# Side-chain replacements in a nanobody against a Ner DNA-binding domain protein

Target, a Ner winged helix-turn-helix DNA-binding domain-containing protein from Alphaproteobacteria: MARTADMVPAEIRFRLNSKGLTFADVDRAYGLKDGTARKAARQPHIDGELAIAEMLSCSPRELWPSRFGVGGKRLKPQPVKNYTDPPRLSHRQKQRAA

Starting nanobody (VHH): QVKLEESGGGLVQAGGSLRLSCAASGSTSSIKFTGWFRQAPGKEREFVADIWYSDDITYYADSVKGRFTIYRDNYKNTVYLQMNSLKPEDTAVYYCNAFDDRTRRLYWGQGTQVTVSS

In silico complex, binder last:
């Protein structure tokens, strides 16, 4: 099984919009926290991945091959390079402001 | 509000056929699309097929293309999945869903079992 590049978030948004859907529609339809589908489009988030893929009539592997390995199994843990947001250190950080 | 009821599942030998039905009731005039999904034991739910009402365009998972056909009957508010050339790998619980454009919500049926024996 050959891997291809992940679909960029802008193209995912475009495909949703061409079907009359938004990321907010995906969140609402699947009971997800606000912003989850948009986040899943750019970095690993299993619930958002499943929701987007179902709305786009495909599998998550077709959208984000980098998140899946041999045999089509979703990688666990995900490669660090798949994350685009800053590390979660911000919610536990100790900032020496003064 | 949309309510969905699947039917037509059962036991069939490999190479056989089944037709699943997804009957919609309630406020059905705004349904935008209806789809079929399946889940085998120990596996994640996967997309099978859907039909989009505005242009009647259909989509199929690669694993079922050429074997399954999705179509709808507007007068009965029912979407069908004709499953031909069934394989043991098609064994799963099949669920339908429908997206209602008015409420912007997705509604799911409770599922129907399909078992394909060799």
């Amino acid at each position: 099984m050959a891997r291809t590049a992940d679909m960029v978030p802008a193209e995912i948004r475009f495909r949703l919009n061409s079907k009359g859907l938004t990321f907010a529609d995906v969140d609402r339809a699947y009971g997800l926290k606000d912003g989850t589908a948009r986040k899943a489009a750019r970095q690993p988030h299993i619930d958002g991945e499943l929701a987007i893929a179902e709305m786009l009539s495909c599998s998550p592997r077709e959208l984000w091959p980098s998140r899946f390995g041999v045999g089509g199994k979703r990688l666990k843990p995900q490669p660090v390079k798949n994350y685009t947001d800053p590390p979660r250190l911000s919610h536990r950080q100790k900032q020496r402001a003064a | 509000q949309v309510k969905l009821e699947e039917s037509g599942g059962g036991l069939v030998q490999a190479g056989g056929s089944l037709r699943l039905s997804c009957a919609a009731s309630g406020s059905t005039s705004s349904i935008k699309f209806t789809g079929w999904f399946r889940q085998a034991p120990g596996k994640e739910r996967e997309f099978v097929a859907d039909i989009w009402y505005s242009d009647d365009i259909t989509y199929y998972a690669d694993s079922v293309k050429g074997r399954f056909t999705i179509y709808r009957d507007n007068y009965k508010n029912t979407v069908y999945l004709q499953m031909n050339s069934l394989k043991p790998e098609d064994t799963a619980v099949y669920y339908c869903n429908a997206f209602d454009d008015r409420t912007r919500r997705l509604y799911w049926g409770q599922g129907t079992q399909v078992t394909v024996s060799s």

The site combined helical target residues, including K19, D25, A29, Y30, E54 and M55, with loop residues G20, L21 and S57. The nanobody met it with all three CDRs and part of its framework. Numbering is sequential along each chain rather than by an antibody scheme.

All structures and binding effects here were predicted, and none was measured. Each variant was built on the current lead, the best design up to that point, and compared with it.

## 1. D50I

D50I in CDR2 was expected to hurt badly. The aspartate had hydrogen-bonded to target S57, and with isoleucine the model could not place the binder reliably. A hydrocarbon side chain cannot accept that bond, which probably contributed.

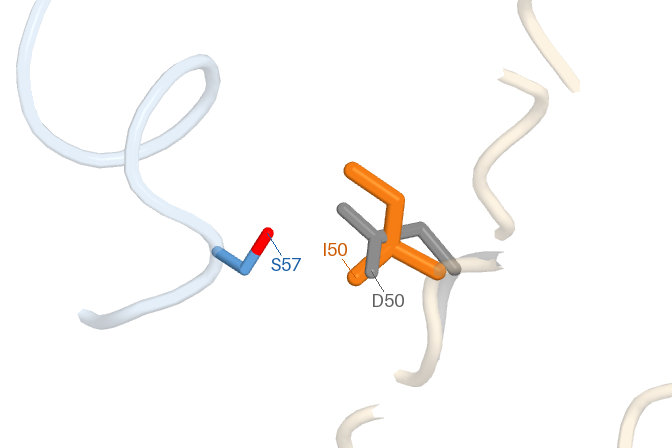
D50I overlaid on the earlier pose near target S57, with the old side chain gray, the new one orange and target residues blue. Each close-up shows one of several predicted models, with close polar atoms joined by dashes; the text counts only contacts that most of the models share.

## 2. W52L

W52L, also in CDR2, ranked higher and became the current lead. Tryptophan had rested against target K19, whereas leucine only grazed it. Meanwhile, binder F33 gained contact with K19 and binder D50 formed a salt bridge to it. Removing the bulky ring may have let the lysine reach better partners.

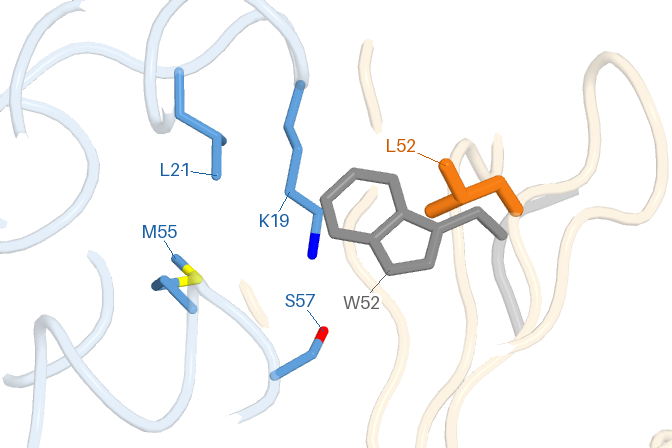
W52L with target K19, L21, M55 and S57.

## 3. F33Y and L106D

Combining F33Y in CDR1 with L106D in CDR3 made binding much less likely, by the model. F33 had lain against target K19 and L21, and L106 against target A29 and Y30. No dependable pose remained. Adding a hydroxyl and a charge at largely nonpolar contacts could both be costly, but the effects were not separated.

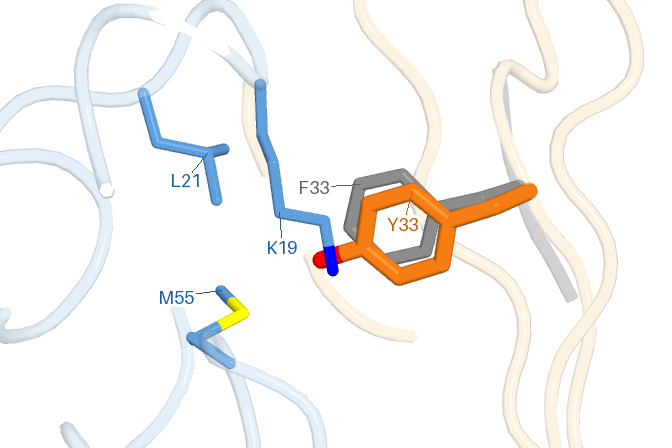
F33Y overlaid on the earlier pose near target K19, L21 and M55.

## 4. D50L and R104E

D50L with R104E in CDR3 ranked far lower. D50 had bonded to target K19 and S57, while R104 had a salt bridge to target D25 and a hydrogen bond to the target's G20 backbone. Leucine cannot make such bonds, and glutamate would be expected to repel D25. The variant's placement was uncertain.

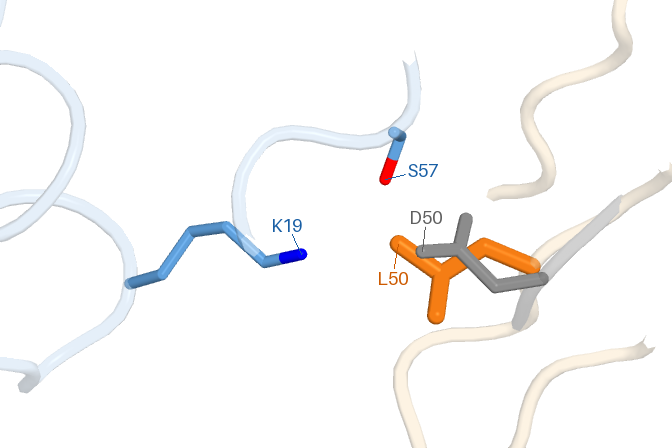
D50L overlaid on the earlier pose near target K19 and S57.

## 5. D50L and R104G

Pairing D50L with R104G was also expected to hurt severely. Glycine would not repel target D25, yet the model still found no convincing arrangement. Repulsion was therefore not needed for a large drop. Losing the polar bonds of D50, R104 or both may have been enough.

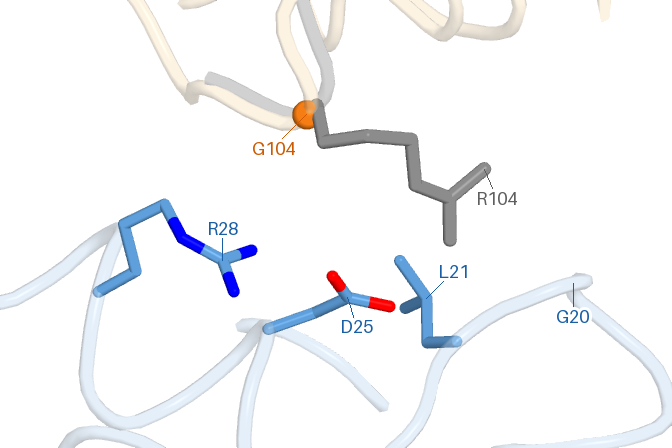
R104G overlaid on the earlier pose near target G20, L21, D25 and R28.

## 6. S54G

S54G in CDR2 left the ranking essentially unchanged and was not kept. Neither serine nor glycine made a lasting contact with the target, so removing this side chain apparently cost the interface little.

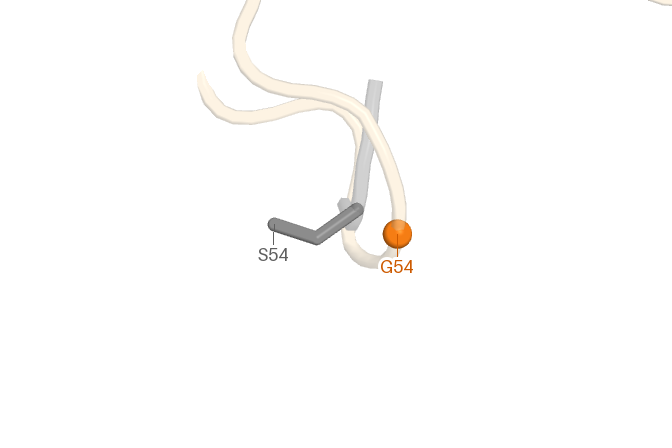
S54G, with no target residue close enough to be drawn.

## 7. F99K and L106F

The CDR3 pair F99K and L106F ranked far below the current lead. F99 had sat against target L21 and M55, a greasy surface poorly suited to lysine's charge. Phenylalanine at 106 stayed hydrophobic but may have been too large beside target A29 and Y30. With no trustworthy pose, neither explanation could be checked.

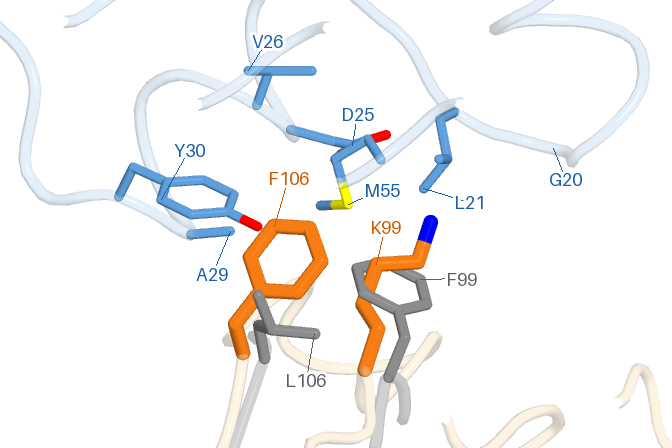
L106F and F99K overlaid on the earlier pose near target L21, A29, Y30 and M55.

## 8. F99D and L106I

With F99D and L106I, the nanobody was about as likely to bind as the current lead, by the model, and the pair was not adopted. The pose changed, however. D99 hydrogen-bonded to target N17 and touched target T22, in place of phenylalanine's contacts with L21 and M55. Position 106 left target A29 and Y30 for N17, G20, L21 and T22. The tie therefore did not show that the original pose tolerated either replacement.

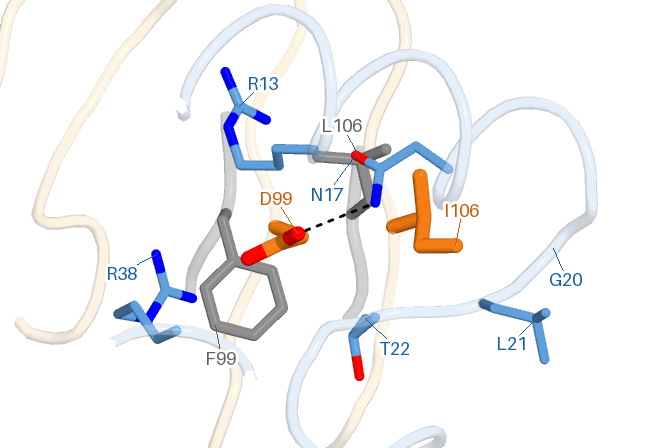
L106I and F99D, with the old binder laid onto the new pose, near target N17, G20, L21 and T22.

## 9. F33L

F33L alone was expected to hurt greatly. The ring's contacts with target K19 and L21 gave way to an uncertain placement. Since leucine is also hydrophobic, the position probably needed phenylalanine's reach or flat face as well.

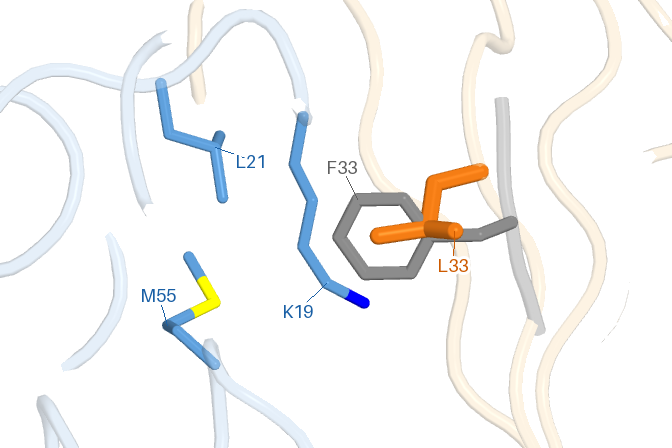
F33L with target K19, L21 and M55.

## 10. K32Y and F33D

Two CDR1 replacements, K32Y and F33D, ranked much lower together. K32 had only brushed target K19 and G20, while F33 had made fuller contact with K19 and L21. The model settled on no clear pose. Given F33L, losing the ring was a plausible cause, although tyrosine's share was unknown.

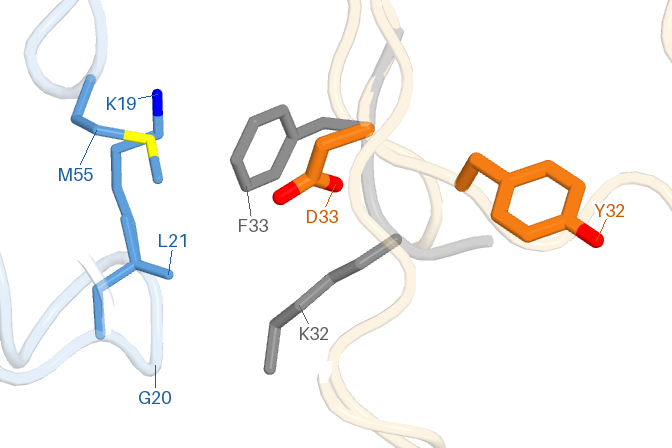
F33D and K32Y overlaid on the earlier pose near target K19, G20, L21 and M55.

## 11. Y59R and R104S

By the model, Y59R in CDR2 plus R104S was far less likely to bind. Y59 had leaned on target S57, and arginine put a flexible, charged group in its place. Serine at 104 is uncharged and probably too short to bridge target G20 and D25. No reliable complex emerged, and either change could have been responsible.

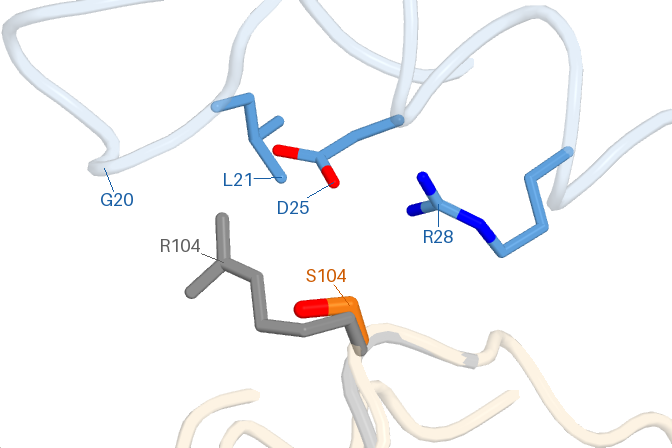
R104S overlaid on the earlier pose near target G20, L21, D25 and R28.

## 12. L52I and Y59I

L52I together with Y59I was expected to help, and this variant became the current lead. Like leucine, I52 only skimmed target K19, and I59 kept tyrosine's contact with target S57. These unchanged partners did not explain the gain, and neither replacement could be credited alone. An aromatic ring was evidently not required at 59.

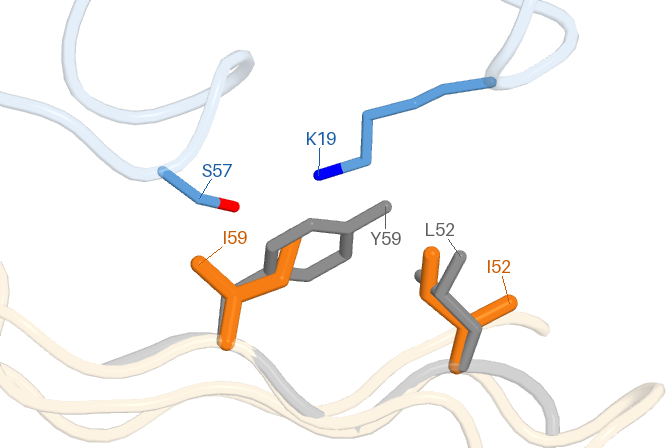
Y59I and L52I with target K19 and S57.

## 13. K32S and F99M

The variant carrying K32S and F99M ranked far lower, and its position on the target was poorly defined. K32's contact with target K19 and G20 had been marginal. Flexible methionine may have covered target L21 and M55 less well than the rigid ring of F99, but it was not tested alone.

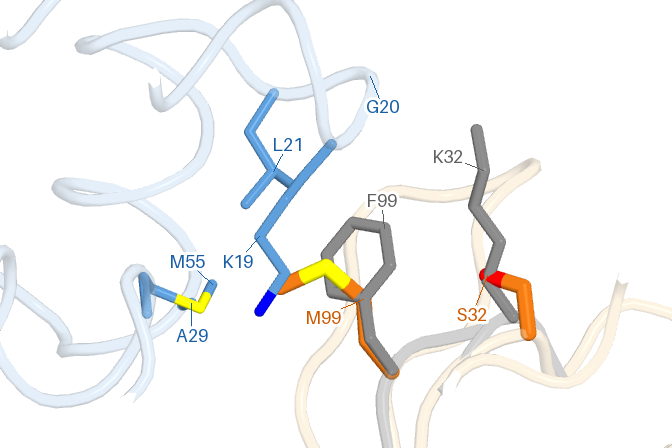
F99M and K32S overlaid on the earlier pose near target K19, G20, L21 and M55.

## 14. I59F

I59F made the nanobody much less likely to bind, by the model. Isoleucine had touched target S57, but phenylalanine held no consistent target contact, and binder F33 lost its contact with target M55. The interface may have shifted. Ring size alone was an incomplete explanation, because tyrosine had reached S57 in earlier leads, albeit with other residues at 52.

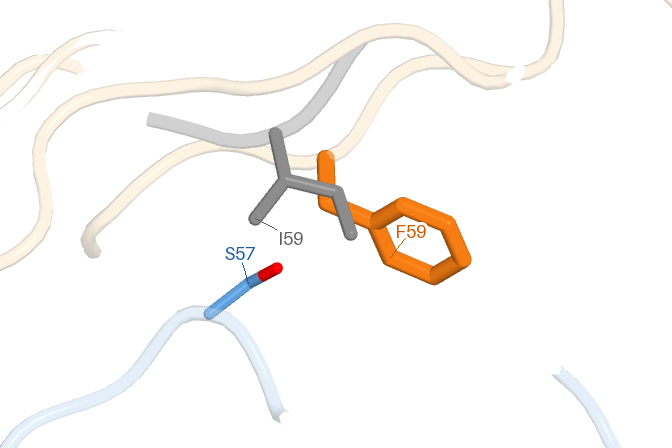
I59F with target S57.

## 15. D50Y and L106S

D50Y with L106S was expected to hurt heavily. Tyrosine removed the negative charge that had paired with target K19 and altered the group facing target S57. Serine offered little nonpolar surface to target A29 and Y30. Either loss might have accounted for the absence of a credible pose.

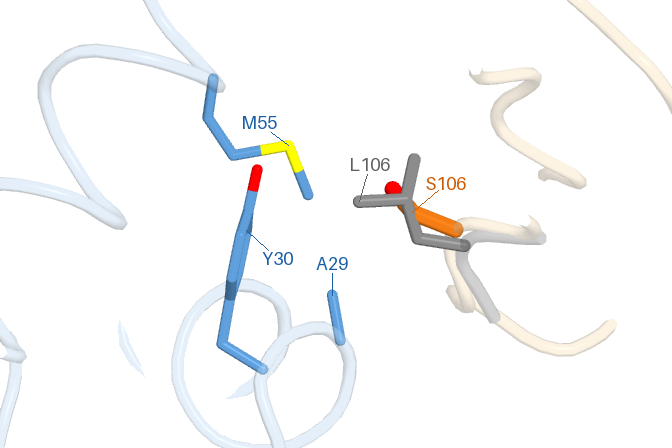
L106S overlaid on the earlier pose near target A29, Y30 and M55.

## 16. R104H and L106V

R104H and L106V together ranked far lower, with no well-defined complex. Histidine is shorter than arginine and mostly neutral, making it a poor substitute in the salt bridge to target D25. Valine shortened the side chain facing target A29 and Y30.

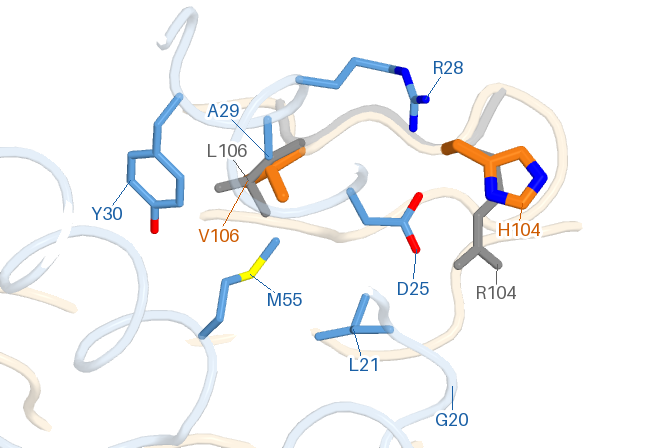
R104H and L106V overlaid on the earlier pose near target G20, D25, A29 and Y30.

## 17. L106V

On its own, L106V was still expected to hurt badly, and again the binder could not be placed with confidence. Valine is shorter than leucine and branches nearer the backbone, so it may not have reached target A29 and Y30. It was enough to explain the previous drop, leaving the effect of R104H unresolved.

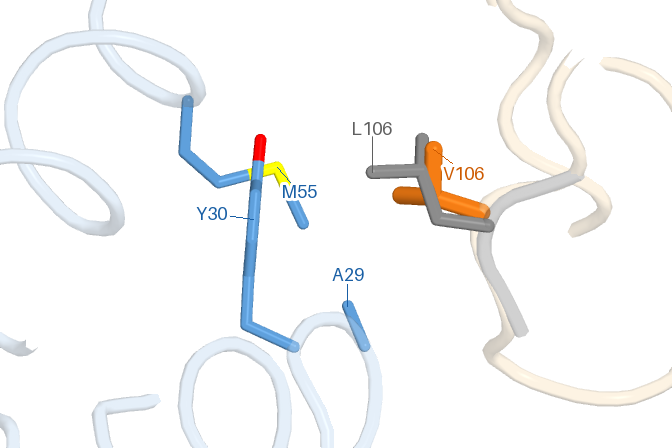
L106V overlaid on the earlier pose near target A29, Y30 and M55.

## What this target wants from a binder

The best design was variant 12, which differed from the start by W52I and Y59I. It ranked far higher than the start, with moderate confidence in its predicted interface.

Final nanobody: QVKLEESGGGLVQAGGSLRLSCAASGSTSSIKFTGWFRQAPGKEREFVADIIYSDDITIYADSVKGRFTIYRDNYKNTVYLQMNSLKPEDTAVYYCNAFDDRTRRLYWGQGTQVTVSS

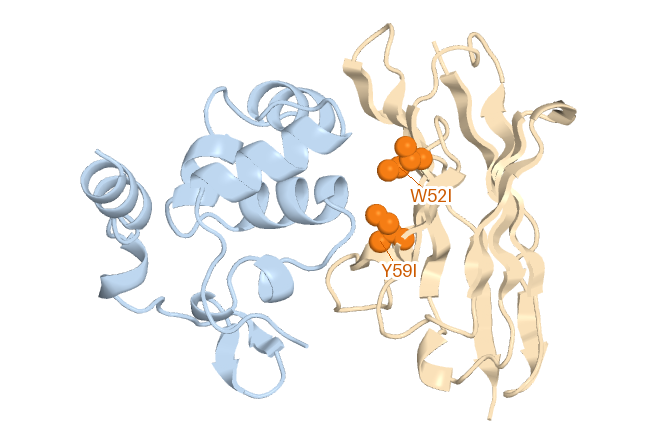
The final complex, with the target pale blue, the binder pale orange and side chains that differ from the start as orange spheres.

The predictions favored a closely fitted hydrophobic patch: binder F33 against target K19, L21 and M55, F99 against L21 and M55, and L106 against A29 and Y30. Even the conservative replacements F33L and L106V were very costly. The case for F99 was less direct, since it was only changed in pairs.

Around that patch, they favored an acidic binder D50 serving target K19 and S57, and a long, basic R104 serving target D25 and the G20 backbone, though R104 was never changed alone either. In the framework, F37 and R45 met target E54, F47 met S57 and C58, and W108 met Y30. These went untested, as did binder D62, which sat near the like-charged target E62.

The gains came in CDR2, where the predictions preferred a smaller aliphatic residue to tryptophan at 52, and isoleucine to phenylalanine at 59. For this pose, they argued against shrinking binder F33 or L106 and against giving up the polar bonds of D50.